The site on this acyl carrier protein from Streptomyces poses a mixed chemical problem. Helix ends and glycine-containing loops bring exposed backbone, aliphatic side chains and acidic groups close together, and a binder has to accommodate all of them on an uneven surface. The binder here is a nanobody (VHH). All structures and outcomes below are computed predictions, and real binding may differ.

Target sequence: MSQDTTVRAAGTGDDASSGAIVTDVMVTITGLPPEVCARPTAALANDLGVDSLQLLEIVETLQGRLGIVVADEVTARVRSVADLQDAVARLMAPAS

Starting nanobody: EVQLVESGGGLVQAGGSLRLSCVASGITLSGRVLAWYRQPPGNERDWVATIRKEFTYYADSVKGRFTVSRDNAKNTLYLQMNSLEPEDTATYYCWDNQEGIWGQGTLVTVSS

A model of the two together, with the target as the first chain:
Amino acid sequence: MSQDTTVRAAGTGDDASSGAIVTDVMVTITGLPPEVCARPTAALANDLGVDSLQLLEIVETLQGRLGIVVADEVTARVRSVADLQDAVARLMAPAS
Amino acid sequence: EVQLVESGGGLVQAGGSLRLSCVASGITLSGRVLAWYRQPPGNERDWVATIRKEFTYYADSVKGRFTVSRDNAKNTLYLQMNSLEPEDTATYYCWDNQEGIWGQGTLVTVSS
Repeated sequence: MSQDTTVRAAGTGDDASSGAIVTDVMVTITGLPPEVCARPTAALANDLGVDSLQLLEIVETLQGRLGIVVADEVTARVRSVADLQDAVARLMAPAS
Repeated sequence: EVQLVESGGGLVQAGGSLRLSCVASGITLSGRVLAWYRQPPGNERDWVATIRKEFTYYADSVKGRFTVSRDNAKNTLYLQMNSLEPEDTATYYCWDNQEGIWGQGTLVTVSS
């Protein structure tokens, strides 16, 4: 593959780094270490103490950093780190 | 004049226990995200434990052996370390997320 594909993959490494970006945003907003924020099974409210205001801050920050729009219905169903990671990954995937 | 001062380090045999303290001055620890980190000799600083609200979090290497806690009345953060192993040898630092400040560290040496 060409170097342009490699550069695009590195520049669009959002799937490989979209999980990293989700983790970084959560670290910034919660103050928790990345090792905790990256645990897929952690419940946002019950394990990480993320309240609804913090969840909205996380979602707004992700929308800005990734150029995505997260519908209110999607935000309302997010309960775990994995839910958030999956929602972001779906929004970053090419349309099918 | 915000300070975090760690104490309680020392030399201990493998299998032993120590309790580290971190006393804050110039800030109130209540309501903050507080953590313990450690720096083994010649290595980078590693995360050990965090306390936020009523939640506690631990690195896999210390889970089940270490307990982080806070006494708001004494403005003190604690790390209870049980079943110590030689790989726990490090300088231990407390950290306050809000101010982004570290203590000076307390050395823990675990002999085999």

Numbering runs sequentially along each chain and follows no antibody scheme. At the start, the nanobody's framework Trp47 rests on target Pro33, Glu35 and Val36. CDR2 meets target Leu32, Pro33 and the stretch from Asn46 to Gly49, while CDR3 touches target Gly31. Each candidate is compared with the incumbent, the best design up to that point, and every swap is in the nanobody.

Val33Thr appears, in the model, to improve binding greatly. In CDR1, valine only grazes target Thr30 and Gly31. Threonine has much the same shape, but it packs against both and hydrogen bonds to the Thr30 backbone, suggesting that a small polar group suits this spot. Elsewhere, nanobody Arg52 gains packing on target Thr30, and nanobody Lys53 settles against target Gly49 and forms a salt bridge with Asp51. Nanobody Thr50 loses its packing on target Pro33, and nanobody Tyr58 its backbone hydrogen bond to target Arg39. The benefit may therefore owe something to this wider adjustment. The candidate becomes the incumbent.

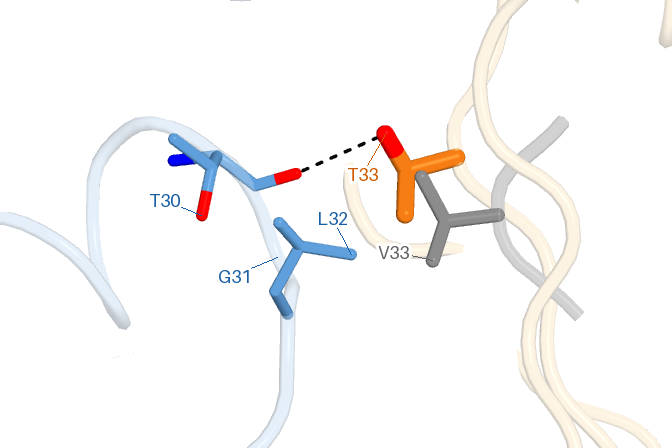
Val33Thr beside target Thr30, Gly31 and Leu32, with the old side chain gray, the new one orange and target residues blue. Only one of the repeated predictions is pictured each time, with dashes for its possible hydrogen bonds; the discussion ignores those that don't recur across predictions.

In silico, Gln98Glu should leave affinity about where it is. Neither side chain at this CDR3 position makes lasting contact with the target, so the added negative charge seems to have nothing to act on. The incumbent keeps Gln98.

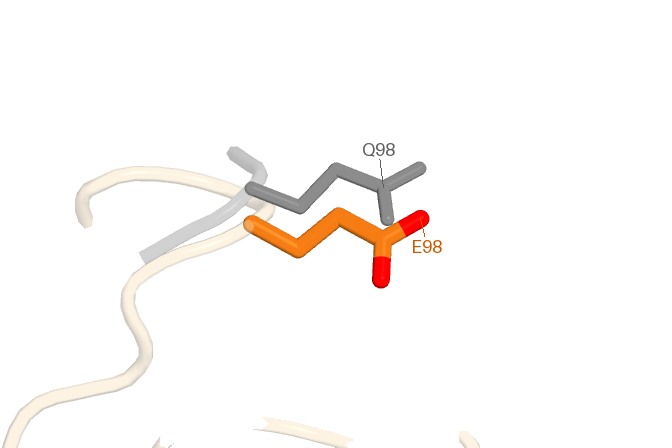
Gln98Glu, with no target residue near enough to be drawn.

For Tyr57Arg, the predicted result is a large loss of binding relative to the incumbent. The CDR2 tyrosine lies against target Leu32, Val36, Asp47 and Leu48 and hydrogen bonds to the Asp47 backbone. With arginine, no reliable binding arrangement emerges. A flexible, charged chain is probably a poor substitute for a ring on this largely aliphatic patch, even with an aspartate nearby.

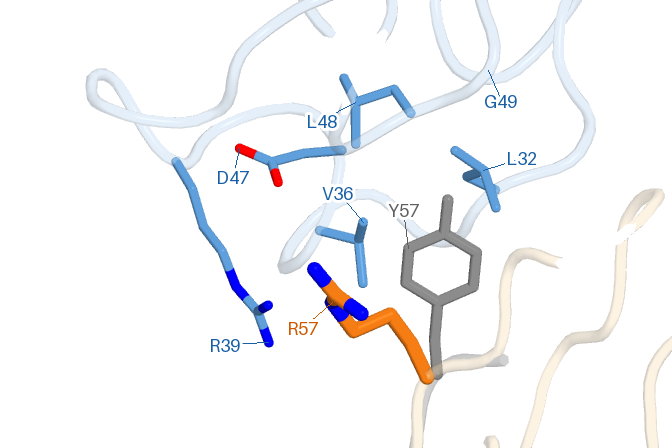
Tyr57Arg laid onto the earlier design's pose, near target Leu32, Val36, Asp47 and Leu48.

Incorporating Arg52Met is expected to reduce affinity sharply. This CDR2 arginine hydrogen bonds to the backbone of target Thr30, Leu48 and Gly49 and to Gln54, while packing on Thr30 and Leu32. The methionine candidate has no convincing placement on the target. Methionine is long and flexible but lacks a charged, hydrogen-donating tip, so packing alone seems insufficient.

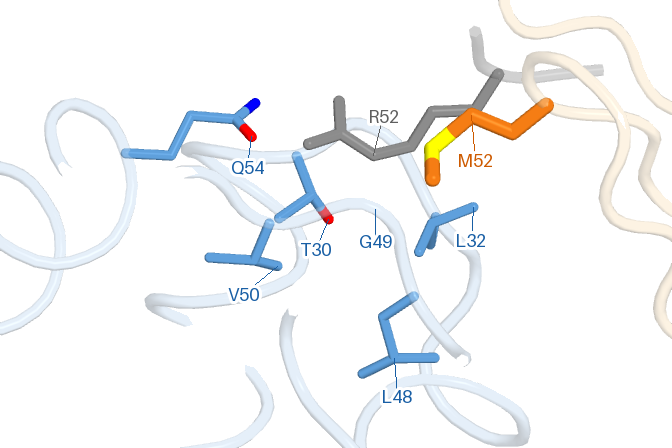
Arg52Met among target Thr30, Leu32, Leu48, Gly49 and Gln54.

Arg52Leu appears to impair modelled binding severely. The complex becomes too uncertain to assign new contacts. Leucine is shorter than arginine and entirely nonpolar, and would presumably leave the target's backbone carbonyls and Gln54 without their partner.

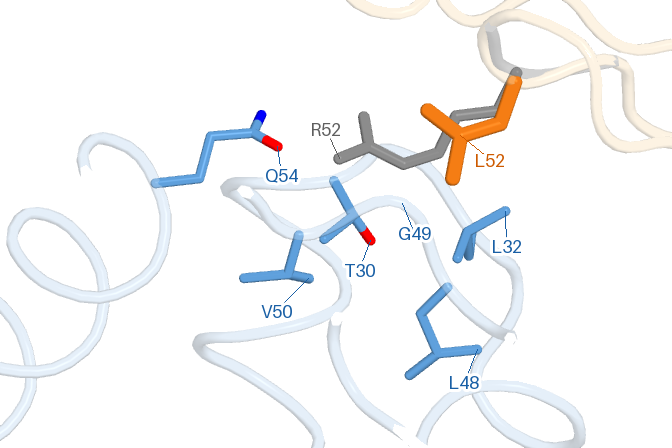
Arg52Leu laid onto the earlier design's pose, near target Thr30, Leu48, Gly49 and Gln54.

In silico, Phe55His should make little difference to affinity. Phenylalanine in CDR2 packs on target Asn46 and Gly49, whereas histidine merely brushes Ala45, Asn46, Asp47 and Gly49. Since the looser contact carries no clear cost, the phenyl ring is probably contributing little. The incumbent stays.

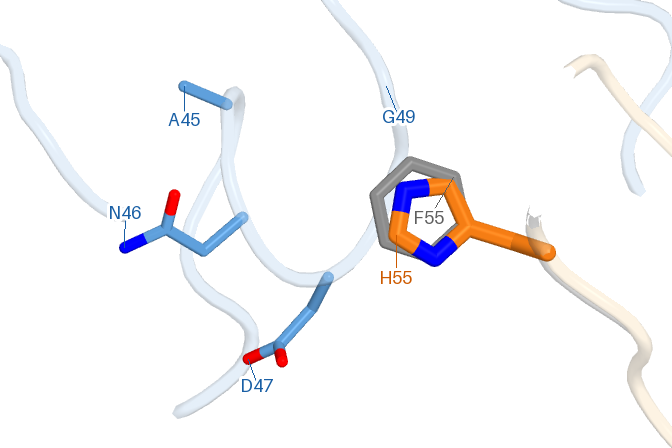
Phe55His beside target Ala45, Asn46, Asp47 and Gly49.

When Phe55Leu is examined, the prediction is a gain in binding over the incumbent. Packing moves from target Asn46 and Gly49 to Asp47 and Leu48. A branched aliphatic side chain may fit this turn of the target better than either flat ring does, and it finds a hydrophobic partner in Leu48. Leu55 is carried forward alongside Thr33.

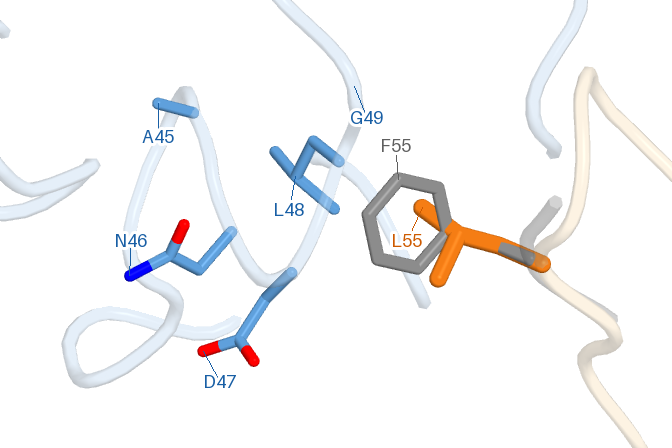
Phe55Leu beside the target stretch from Ala45 to Gly49.

Incorporating Thr50Glu is predicted to reduce affinity greatly. The CDR2 threonine has only glancing contact with target Leu32 and Pro33, yet the glutamate candidate finds no dependable pose. Losing so light a contact hardly explains this. More likely, a larger, charged group is unwelcome next to these nonpolar residues.

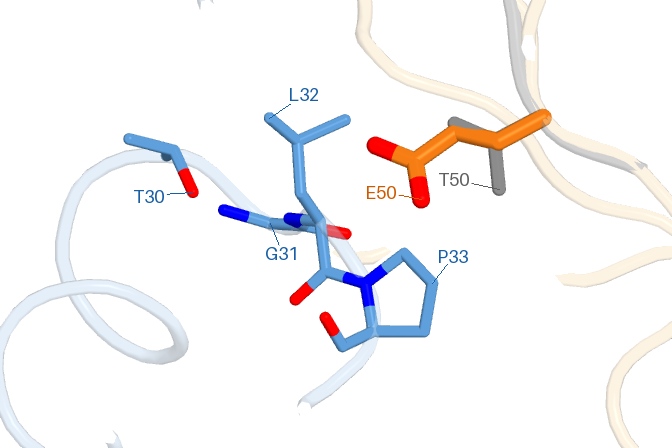
Thr50Glu laid onto the earlier design's pose, near target Thr30, Gly31, Leu32 and Pro33.

Tyr57Ile appears to weaken predicted binding substantially. Isoleucine still packs on target Leu32 and Val36, but the packing on Asp47 and the hydrogen bond to its backbone both disappear. Hydrophobicity alone is apparently not enough: tyrosine seems to work by covering the aliphatic patch while also reaching the backbone beside it.

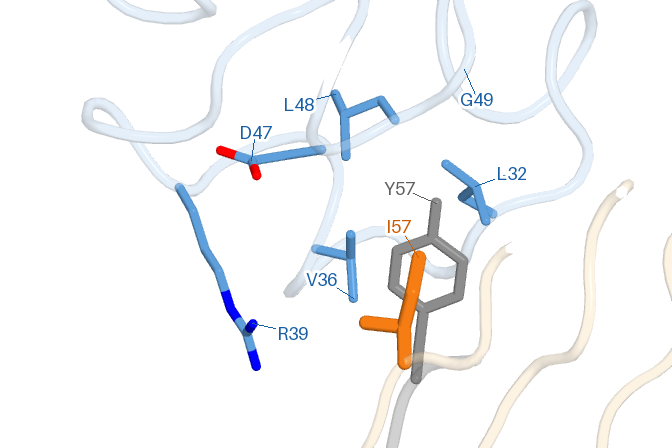
Tyr57Ile near target Leu32, Val36, Asp47 and Leu48.

In silico, Arg52Tyr should lower affinity markedly. Arginine's network with target Thr30, Leu48, Gly49 and Gln54 gives way to a complex with no trustworthy geometry. Tyrosine can donate a hydrogen bond, but its rigid, neutral ring probably cannot reach between the target's loops as a slender cationic chain can.

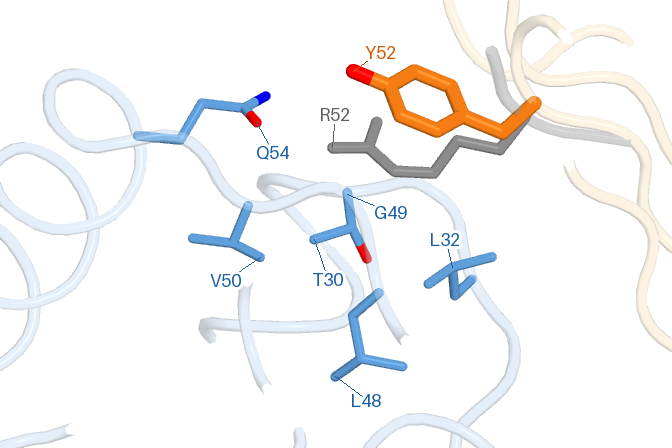
Arg52Tyr laid onto the earlier design's pose, among target Thr30, Leu32, Leu48, Gly49 and Gln54.

For Asn97His, the computed result is a large gain in binding over the incumbent. Asparagine in CDR3 packs only on target Gly31. Histidine extends across Ile29, Thr30 and Gly31 and hydrogen bonds to the Thr28 backbone. These residues mark the end of a helix, where carbonyls are typically left free, so a ring that can both pack and donate a hydrogen bond is a plausible match. His97 joins Thr33 and Leu55 in the incumbent.

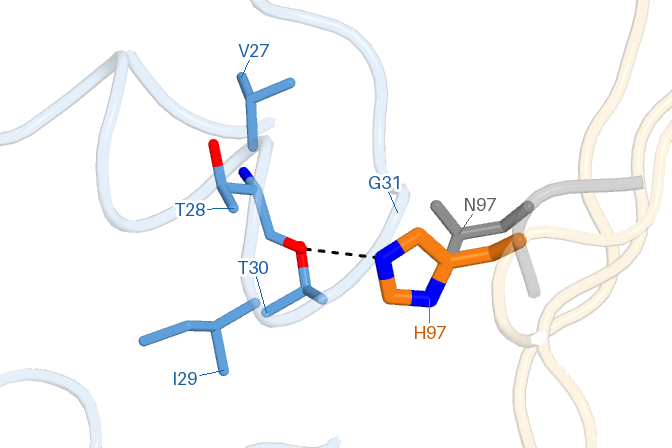
Asn97His beside the target stretch from Val27 to Gly31.

Incorporating Arg52Leu, now on the incumbent that carries His97, is again expected to cut affinity steeply. As before, the model cannot place the nanobody with confidence. The added CDR3 contacts apparently do not compensate for removing arginine's hydrogen bonds to target Thr30, Leu48, Gly49 and Gln54.

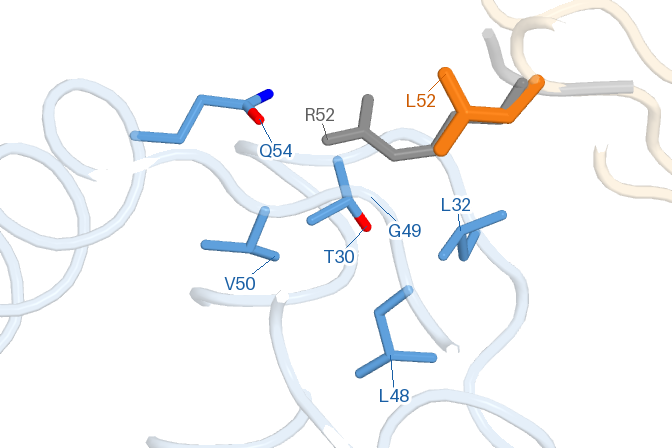
Arg52Leu near target Thr30, Leu32, Leu48, Gly49 and Gln54.

Thr33Ile appears, by prediction, to impair binding heavily. Threonine hydrogen bonds to the backbone of target Thr30 and packs on Gly31, while the isoleucine candidate has no well-defined pose. Isoleucine lacks the hydroxyl, as the original valine does, and its extra bulk may crowd the target backbone. Together, these variants point to a small, polar side chain.

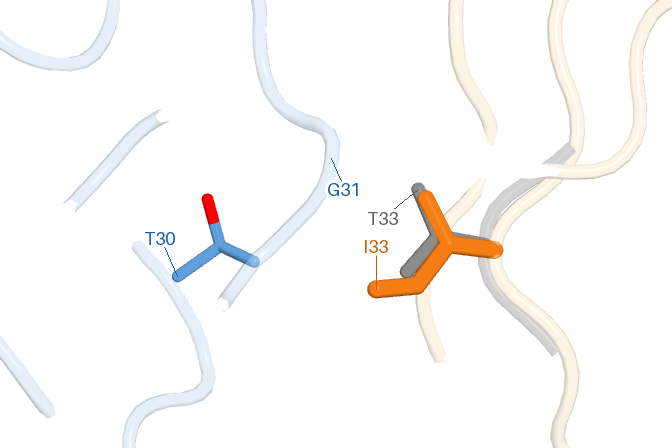
Thr33Ile laid onto the earlier design's pose, beside target Thr30 and Gly31.

In silico, Tyr57Lys should lower affinity a great deal. No credible arrangement replaces tyrosine's contacts with target Leu32, Val36, Asp47 and Leu48. Lysine behaves like arginine here, which reinforces the inference that a positive charge near Asp47 cannot stand in for a broad ring with a well-placed hydroxyl.

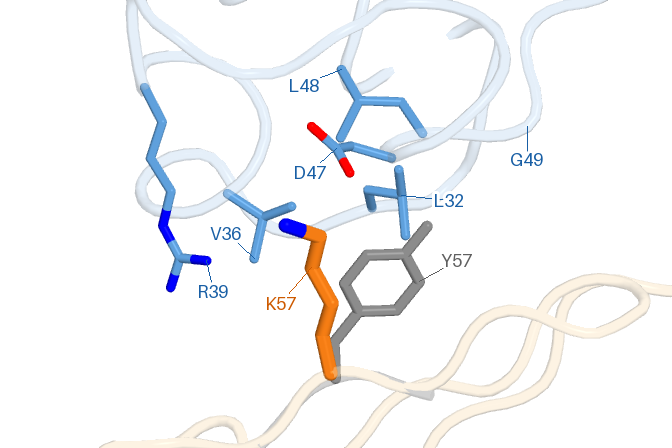
Tyr57Lys laid onto the earlier design's pose, near target Leu32, Val36, Asp47 and Leu48.

When Arg52Lys is examined, predicted binding is roughly level with the incumbent. Lysine preserves the packing on target Thr30 and Leu32 and the hydrogen bonds to Gln54 and the Gly49 backbone, but drops those to the Thr30 and Leu48 backbone. Nanobody Thr33 also loses its hydrogen bond to target Thr30, and nanobody Lys53 its packing on target Gly49. The contacts do not explain why this costs so little, but a long chain with a positive, hydrogen-donating tip seems to matter more than any individual bond. The incumbent retains Arg52.

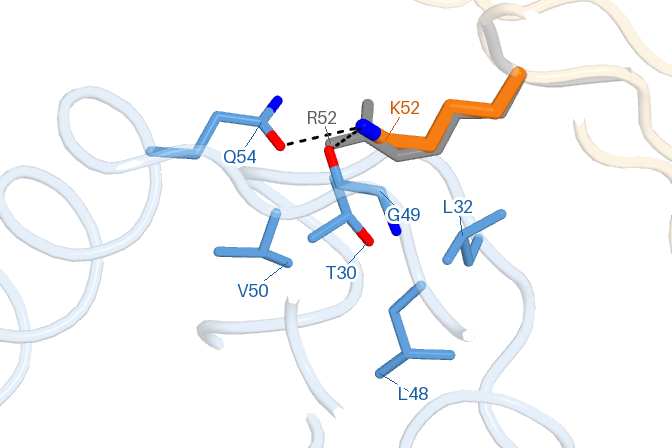
Arg52Lys among target Thr30, Leu32, Leu48, Gly49 and Gln54.

Incorporating Arg52Ile is predicted to reduce affinity drastically. The model offers no settled complex in place of arginine's contacts across the target loops. Short, branched and nonpolar, isoleucine presumably lacks both the reach and the charged tip that arginine and lysine share.

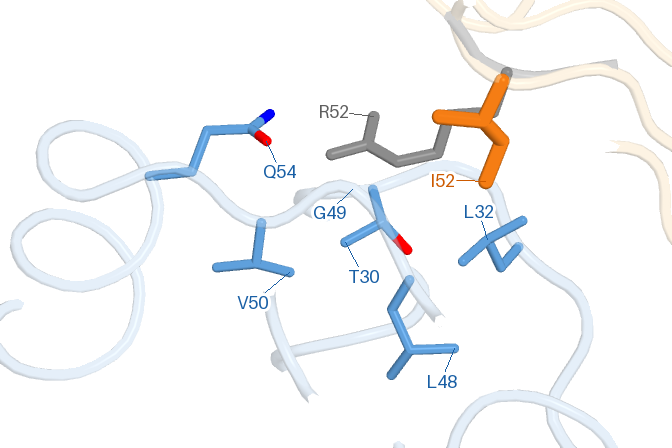
Arg52Ile laid onto the earlier design's pose, near target Thr30, Leu32, Leu48, Gly49 and Gln54.

The best design overall is Val33Thr+Phe55Leu+Asn97His. It is predicted to bind far better than the starting nanobody, and its interface is modelled with confidence.

Final nanobody: EVQLVESGGGLVQAGGSLRLSCVASGITLSGRTLAWYRQPPGNERDWVATIRKELTYYADSVKGRFTVSRDNAKNTLYLQMNSLEPEDTATYYCWDHQEGIWGQGTLVTVSS

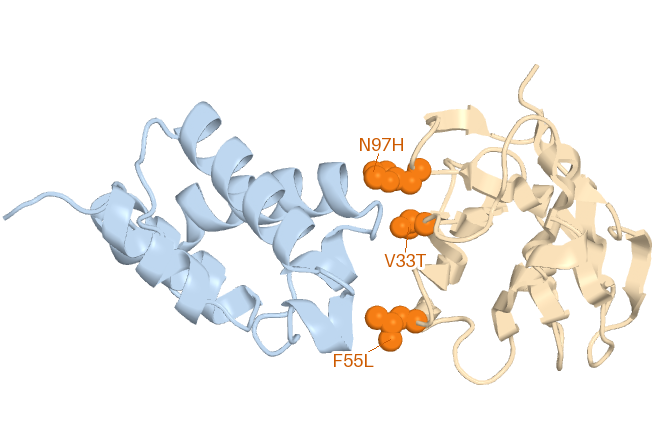
The final complex, with the target pale blue, the nanobody pale orange and the side chains that differ from the start as orange spheres.

The predictions favor a binder that offers hydrogen bonds to this target's exposed backbone while packing on the nonpolar surface beside it. Nanobody positions 52 and 57 anchor the interface. Position 52 calls for arginine or lysine, reaching past target Thr30 and Leu32 to Gly49 and Gln54. Position 57 favors tyrosine, which covers target Leu32, Val36 and Leu48 and bonds to the Asp47 backbone. Along target Thr28 to Gly31, the preferred partners are a small hydroxyl-bearing threonine at 33 and a polar histidine ring at 97. At 55, leucine against target Leu48 is favored over phenylalanine or histidine.

Supporting contacts, not tested by swaps, come from nanobody Trp47 on target Pro33, Glu35 and Val36, nanobody Trp95 on target Gly31, and the salt bridge from nanobody Lys53 to target Asp51. Position 98 tolerates glutamine or glutamate. The predictions argue against nonpolar or aromatic residues at 52, cationic or purely aliphatic ones at 57, nonpolar branched ones at 33, and glutamate at 50.